# Mutational analysis of an antibody Fv designed against HPr

The starting design is an antibody Fv modelled against HPr, the phosphocarrier protein of the phosphotransferase system. It lies across two helices of the target and the loops beside them.

Target sequence: MVEKVLTVNLPQGLAARPAAEFVKRASSFSSQIRIGKNGHFVDAKSVLGVMSMAIARGESVTLQAEGSDAERAVETLAELLSRDTFE

Starting design: VH: QVQLVQSGAEVKKPGSSVKVSCKASGYTFTSSIISWVRQAPGQGLEYLGIIFPFNGNTNYNEKFKGRVTITADKSTSTAYMELSSLRSEDTAVYYCARRNEVDDDGDFGMDVWGQGTMVTVSS VL: DVVMTQSPLSLPVTLGQPASISCRSSQSLDDPYVFMQLYWFQQRPGQSPRRLIYKISNRASGVPDRFSGSGSGTDFTLKISRVEAEDVGVYYCMQSNGLTSTFGQGTKLEIK

A model of the two together, with the target as the first chain:
Amino acid sequence: MVEKVLTVNLPQGLAARPAAEFVKRASSFSSQIRIGKNGHFVDAKSVLGVMSMAIARGESVTLQAEGSDAERAVETLAELLSRDTFE
Amino acid sequence: QVQLVQSGAEVKKPGSSVKVSCKASGYTFTSSIISWVRQAPGQGLEYLGIIFPFNGNTNYNEKFKGRVTITADKSTSTAYMELSSLRSEDTAVYYCARRNEVDDDGDFGMDVWGQGTMVTVSS
Amino acid sequence: DVVMTQSPLSLPVTLGQPASISCRSSQSLDDPYVFMQLYWFQQRPGQSPRRLIYKISNRASGVPDRFSGSGSGTDFTLKISRVEAEDVGVYYCMQSNGLTSTFGQGTKLEIK
């Protein structure tokens, strides 16, 4: 299991559109991926799950991944959440 | 047919609480978001908050935080909104509204509405 | 907080004539740092609101093509190309990011 803690810098955090983009990217990896806040985790490949966390800009989150591409998945998703816009 | 059916009208005294139910049918209850909106007589629409039925997580309009509680019962496909410490200003029609799953275009609009529940707060 | 301001608040219209309703947001909805969507709802007398337009310009299912939405930035418009008697009611714009939502004050459309 690969794990990384980071601060979300997206202006609206993971509201609906940023959550959809995040989930789209997470779904491109074969690993099982979770995102957590305050000890509570959801499937990073579920838009409703990610939205339900109400993750805001400036909040600390934990990414966890298990699988053959887990390190690449965590690195890619952490970089995405650290941006101040989606490209 | 997607449908949201709300509980009947209520008359309440100031200082009491009200709990309005919203029963969903015709779709998978846990695959959507339920929003609550109110409308005072002759006034516009005011957003109260949302619930994600699959895990019970909520997000409230800050104006109502501390007085509003939104819950869901997955076994009955029913959402509830409870408003406490009622005042005459809380007299309104209370609506539940569903938002379908987020689509590729990120549609977050309230596509199905309940019939509304009139709550009258009077001494 | 995003404030949505509608004009006019009252709109008397002759049957068969066009109608136009303006909605202005306090923040740009096109800003790459702001991921918000713009909606229009119709509330006929004595009824629940119904969705007309989502994401600025897309008509909801069952909405006649005489309704159209447009706009960008802070300025948005709902147009009815030919008003019919069934169009009487109050029209609301709304912005939402999926977690929070704010409505305009409403525009009451009446047949004169």

Every binding outcome and structure described here is computed, and none has been measured. Numbering is sequential along each chain. Antibody residues carry HC (heavy chain) or LC (light chain), and residues without a prefix belong to HPr.

In CDR-H2, HC Phe52 covers Leu48, Met51 and Ser52, while HC Phe54 lies over Leu48, Gly49 and Ser52. HC Asn55 and HC Asn57 hydrogen-bond to Ser52. Nearby, HC Ile33 meets Leu48, HC Val102 meets Val47, and HC Phe108 rests on Ala16.

In CDR-L1, LC Tyr33 spans Pro11, Asp84 and Thr85, and LC Phe35 lies against Arg17 and Pro18. In CDR-L3, LC Asn97 contacts Ala15 and hydrogen-bonds to Gln12 and the Ala16 backbone, while LC Leu99 sits among Ala15, Met51 and Ala54.

## 1. LC F35Y

The CDR-L1 mutation LC F35Y gives a predicted gain and is carried forward. The ring stays against Arg17 but gives up Pro18. A hydroxyl may suit the polar surroundings of the arginine, although no new hydrogen bond appears to explain the gain.

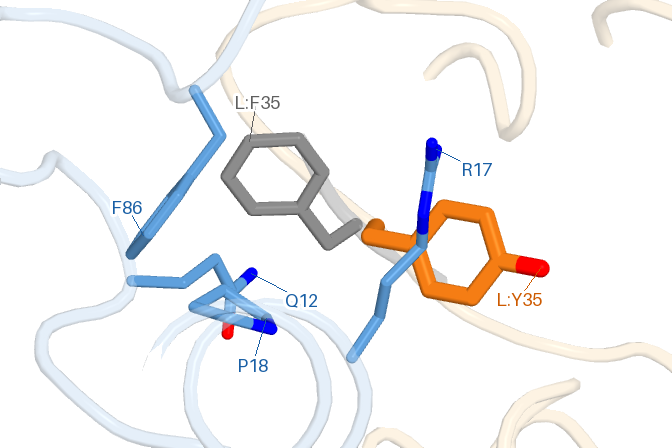
LC F35Y beside Gln12, Arg17 and Pro18, with the old side chain in gray, the new one in orange and target residues in blue. Throughout, dashed lines are the polar contacts of just the one model drawn; the discussion ignores those that don't recur across predictions.

## 2. HC M110L, LC Y33D and LC V34T

Together, HC M110L, LC Y33D and LC V34T are predicted to be deleterious and are discarded. In CDR-L1, LC Asp33 keeps Thr85 but loses Pro11 and Asp84, perhaps because it is short and shares the charge of Asp84. LC Thr34 engages Gln12 more fully than the valine, while HC position 110, in CDR-H3, has no stable contact either way.

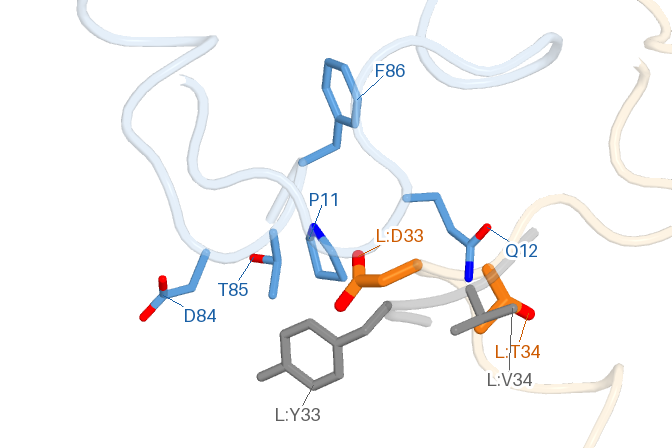
LC Y33D and LC V34T with Pro11, Gln12, Asp84 and Thr85.

## 3. HC D107Y, LC P32S and LC N97D

The combination of HC D107Y, LC P32S and LC N97D is predicted to be neutral and is not kept. LC Asp97 loses the hydrogen bond to Gln12 but preserves the Ala15 contact and the backbone bond to Ala16. Neither residue at HC 107 in CDR-H3 engages HPr steadily, and LC Ser32 in CDR-L1 only grazes Thr85, as the proline does.

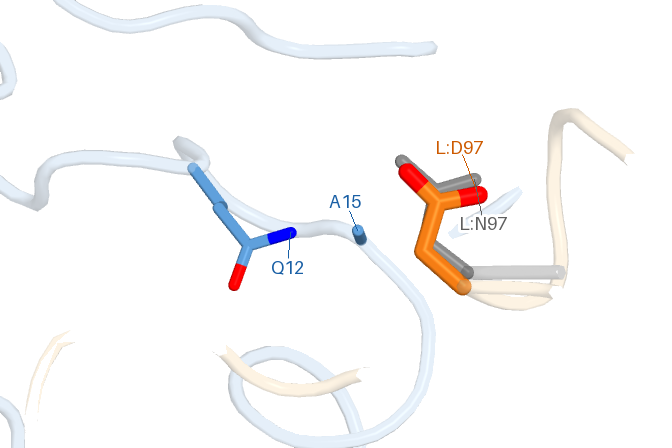
LC N97D beside Gln12 and Ala15.

## 4. HC F52Q, HC F54T and LC Y33A

A large predicted loss follows from HC F52Q, HC F54T and LC Y33A. The variant cannot be placed reliably on HPr, so its contacts are unknown. It lacks the rings that cover Leu48 and its neighbours, as well as the ring over Pro11, and probably retains too little nonpolar surface.

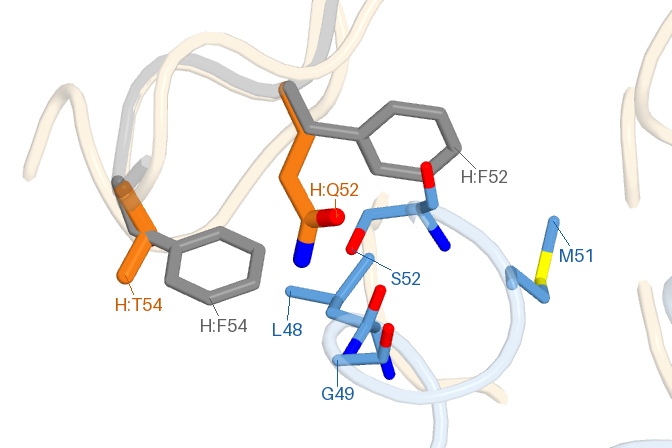
HC F52Q and HC F54T laid onto the earlier pose, near Leu48, Gly49, Met51 and Ser52.

## 5. HC F54L, LC M36R and LC N97L

HC F54L, LC M36R and LC N97L are jointly predicted to be strongly deleterious. No dependable complex emerges, leaving the cause open. The leucines replace a flat ring over Gly49 and an amide bonded to Gln12, while the arginine puts a charge at a CDR-L1 site that previously only brushes Gln12.

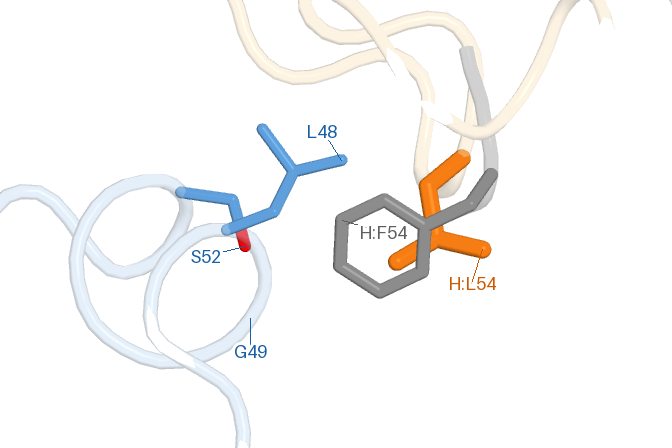
HC F54L with Leu48, Gly49 and Ser52.

## 6. HC R99Q, HC D104E and HC D107Y

Changing CDR-H3 with HC R99Q, HC D104E and HC D107Y yields a predicted gain, and the variant becomes the best design so far. Unlike the aspartate, HC Tyr107 lies against Val47, Leu48 and Met51, a nonpolar patch suited to a ring. HC Glu104 skims Arg17 as well as Ala20, and HC position 99 still has no stable contact.

Elsewhere, HC Asp105 gains a salt bridge and a backbone hydrogen bond with Arg17, and HC Asn59 reaches Ala54. Since HC Tyr107 makes no steady contact in round 3, its placement probably depends on the accompanying mutations.

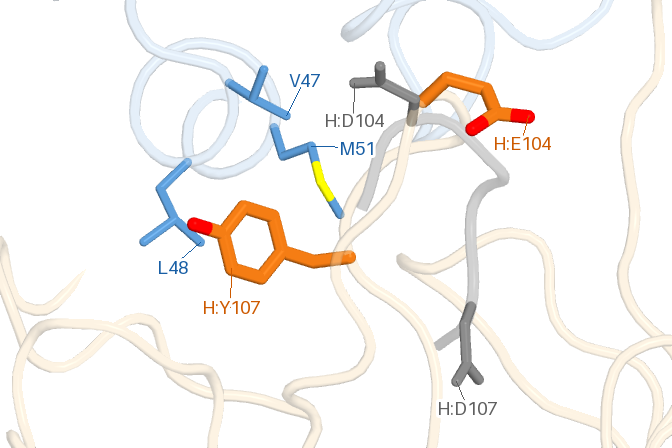
HC D107Y and HC D104E with Val47, Leu48 and Met51, the old binder laid onto the new pose.

## 7. HC S31N, HC D105Y and LC N58D

Predicted binding is essentially unchanged by HC S31N, HC D105Y and LC N58D, which are not retained. HC Tyr105 gives up the salt bridge to Arg17 but keeps the packing and backbone bond, suggesting that the charge is dispensable. HC position 31 in CDR-H1 still grazes Leu48, and LC position 58 in CDR-L2 remains unengaged.

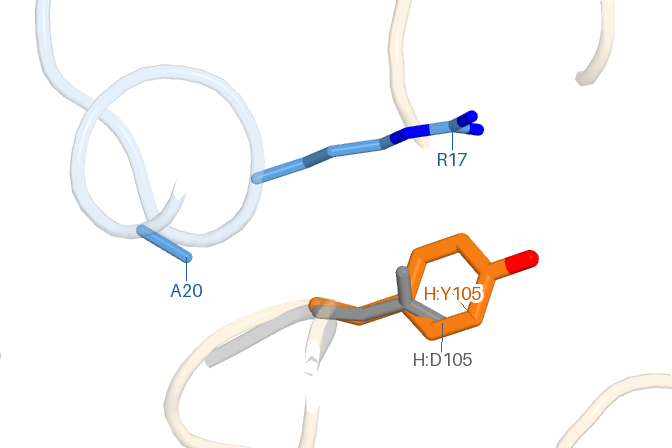
HC D105Y beside Arg17 and Ala20.

## 8. HC G106F, LC Y35E and LC G98M

Introducing HC G106F, LC Y35E and LC G98M causes a large predicted loss. Locally the contacts look attractive: HC Phe106 meets Ala20 and Val47, LC Met98 meets Met51, and LC Glu35 adds a salt bridge to Arg17. However, HC Asp105 loses its salt bridge and backbone bond to Arg17, and HC Asn59 leaves Ala54. The glycines, though in only faint contact, may allow CDR-H3 and CDR-L3 conformations that bulky residues prevent.

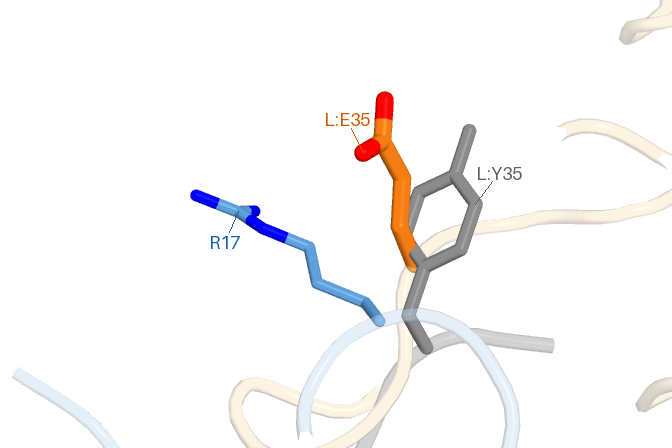
LC Y35E next to Arg17.

## 9. HC F54I, HC E104D and HC D105F

The set HC F54I, HC E104D and HC D105F is predicted to be strongly deleterious. The branched HC Ile54 hardly reaches Leu48 and leaves Gly49 and Ser52. HC Phe105 contacts Arg17 without the salt bridge or backbone bond, and HC Asp104 skims only Ala20. HC Asn57 also loses a hydrogen bond to Ser52 and LC Leu99 leaves Ala54, suggesting a wider loosening.

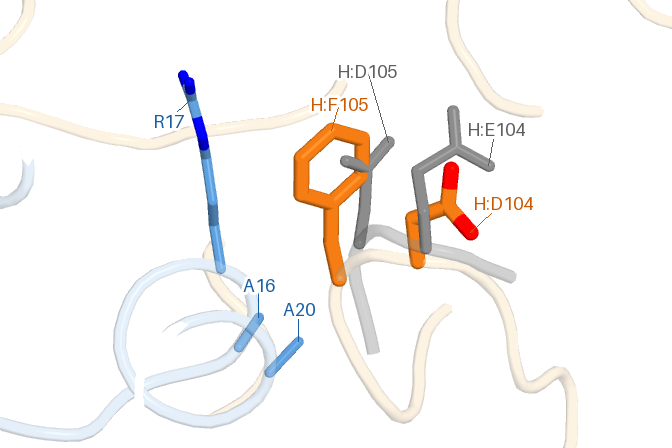
HC D105F and HC E104D with Ala16, Arg17 and Ala20.

## 10. HC F52W

On its own, HC F52W produces a large predicted loss. No reliable binding mode is found. The phenylalanine fits against Leu48, Met51 and Ser52, and the larger indole plausibly lacks room there.

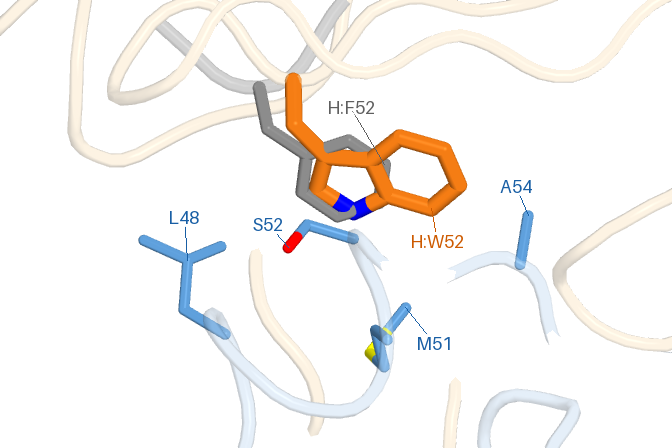
HC F52W with Leu48, Met51, Ser52 and Ala54.

## 11. HC D105Y, LC D30Q and LC N97D

HC D105Y, LC D30Q and LC N97D are together predicted to be strongly beneficial, and all pass into the best design so far. HC Tyr105 keeps the packing and backbone bond with Arg17, without the salt bridge. LC Asp97 holds Ala15 and Ala16 but releases Gln12, which gains a backbone hydrogen bond from LC Tyr35. LC position 30, in CDR-L1, has no stable contact before or after.

These contacts do not explain so large a gain. HC D105Y and LC N97D each appear in an earlier neutral round, so LC D30Q, the combination or the changed background could be responsible.

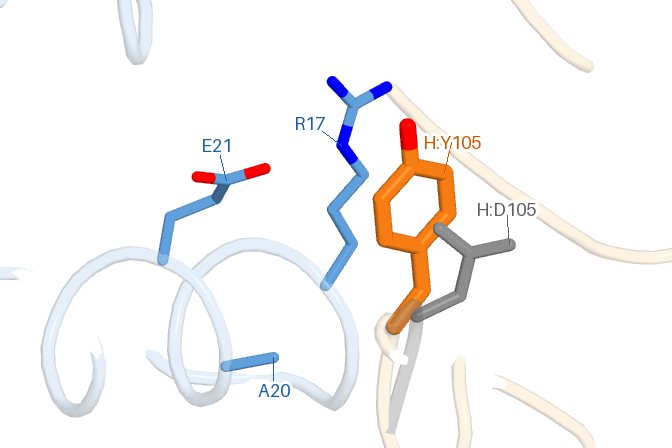
HC D105Y with Arg17, Ala20 and Glu21.

## 12. HC F54Y, HC N57E and LC L99M

With HC F54Y, HC N57E and LC L99M, the result is a large predicted loss. The antibody adopts a different pose. HC Tyr54 moves to Lys24 and Ser27, HC Glu57 trades Ser52 for Ser46, Val47 and Leu48, and LC Met99 lies over Leu48, Met51 and Ser52. Losing the HC Asn57 amide, which can both donate and accept hydrogen bonds, may remove an anchor at Ser52.

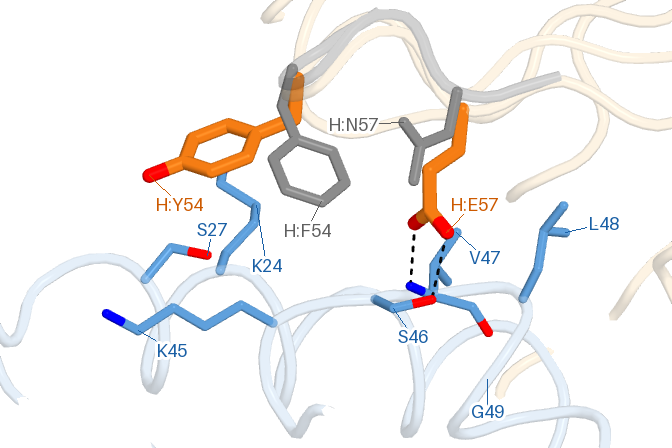
HC N57E and HC F54Y with Lys24, Ser27, Ser46, Val47 and Leu48, the old binder laid onto the new pose.

## 13. HC Y105R

The single CDR-H3 mutation HC Y105R is predicted to be strongly deleterious. HC Arg105 still contacts Arg17 but lacks the backbone bond, and LC Tyr35 loses its bond to Gln12 while gaining contact with Pro18. Repulsion between the two arginines is a likely cause.

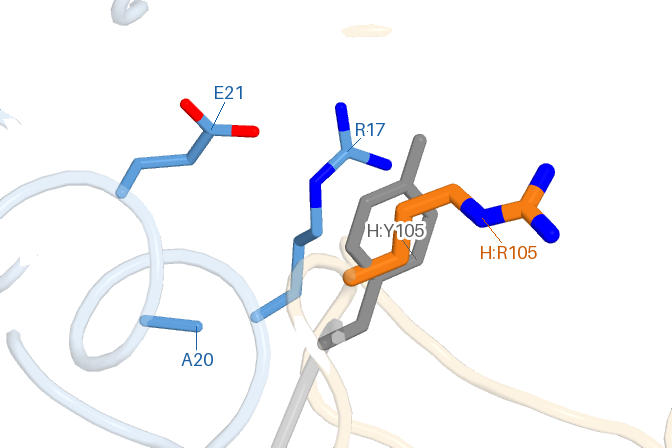
HC Y105R beside Arg17, Ala20 and Glu21.

## 14. HC F54I, HC Y107N and LC D97N

A large predicted loss accompanies HC F54I, HC Y107N and the reversion LC D97N. HC Ile54 makes no stable contact, and the small, polar HC Asn107 only brushes Met51, so much of the cover over Val47 and Leu48 disappears. LC Asn97 keeps the Ala16 bond but not Ala15, and HC Asn57 loses a bond to Ser52. The lost aromatic packing probably contributes, although no mutation is isolated.

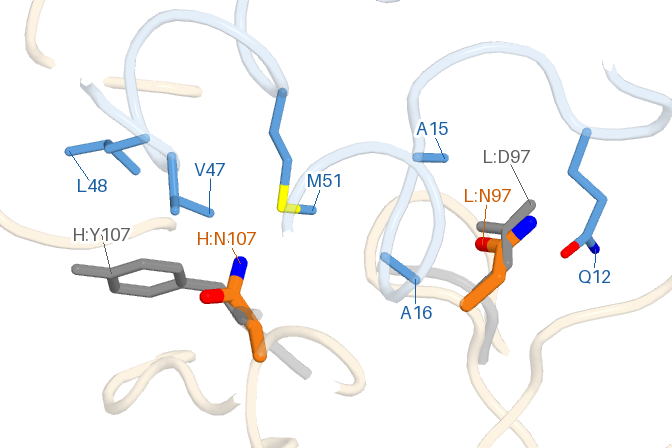
LC D97N and HC Y107N with Gln12, Ala15, Ala16, Val47, Leu48 and Met51.

## 15. LC Y33D

Tested alone, LC Y33D is predicted to be deleterious. As in round 2, the aspartate keeps Thr85 but loses Pro11 and Asp84. The loss can now be assigned to this mutation, although reduced packing and repulsion from Asp84 cannot be told apart.

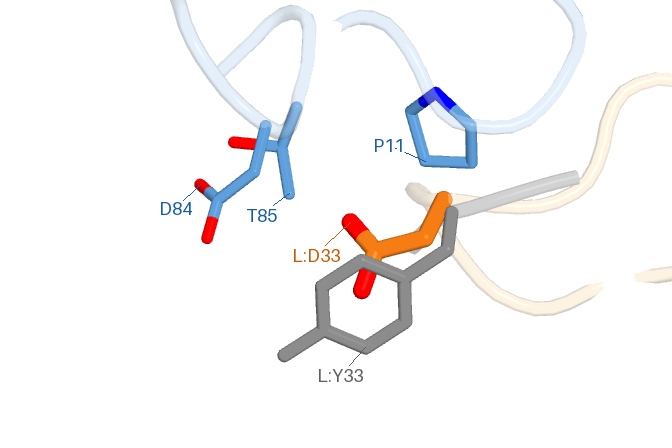
LC Y33D with Pro11, Asp84 and Thr85.

## 16. HC F52Y

HC F52Y brings a large predicted loss. The variant has no trustworthy pose, despite differing only by a hydroxyl. Taken with the tryptophan result, this suggests a tight, largely nonpolar site against Leu48 and Met51 that resists added bulk or polarity.

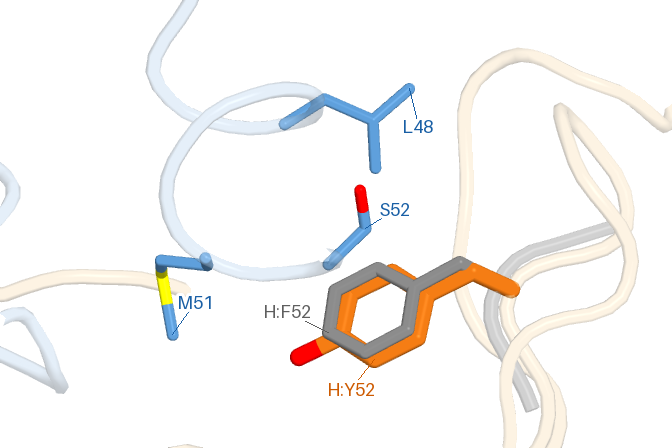
HC F52Y beside Leu48, Met51 and Ser52.

## The final design

The best design overall comes from round 11, with a confidently modelled interface and a large predicted gain over the start. It carries LC F35Y from round 1; HC R99Q, HC D104E and HC D107Y from round 6; and HC D105Y, LC D30Q and LC N97D from round 11.

Final design: VH: QVQLVQSGAEVKKPGSSVKVSCKASGYTFTSSIISWVRQAPGQGLEYLGIIFPFNGNTNYNEKFKGRVTITADKSTSTAYMELSSLRSEDTAVYYCARQNEVDEYGYFGMDVWGQGTMVTVSS VL: DVVMTQSPLSLPVTLGQPASISCRSSQSLQDPYVYMQLYWFQQRPGQSPRRLIYKISNRASGVPDRFSGSGSGTDFTLKISRVEAEDVGVYYCMQSDGLTSTFGQGTKLEIK

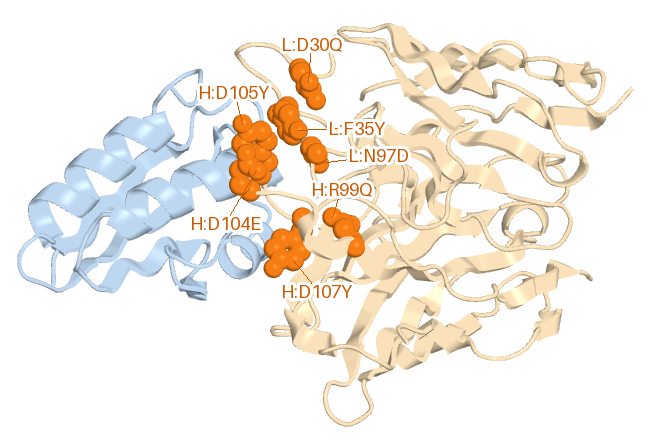
The final complex, with HPr in pale blue, the binder in pale orange and side chains that differ from the start as orange spheres.

## What HPr wants from a binder

The predictions favor aromatic cover of the helix bearing Val47, Leu48 and Met51. The clearest preference is phenylalanine at HC 52, where even tyrosine and tryptophan give large predicted losses. HC Phe54 and HC Tyr107 are also favored, on evidence from combined mutations. Around them, HC Asn55 and HC Asn57 supply amides for Ser52, and LC Leu99 adds nonpolar packing.

At Arg17, the favored arrangement is tyrosine at both LC 35 and HC 105, with the HC 105 backbone hydrogen bond intact. A salt bridge appears optional. Aspartate or asparagine at LC 97 preserves the backbone bond to Ala16, and LC Tyr33 provides the reach to span Pro11, Asp84 and Thr85.

The predictions disfavor arginine at HC 105 and aspartate at LC 33, each of which faces a like charge on HPr. Less certainly, they also disfavor bulky replacements for HC Gly106 and LC Gly98, and new contacts that come at the expense of the hydrogen bonds to Arg17 and Ser52.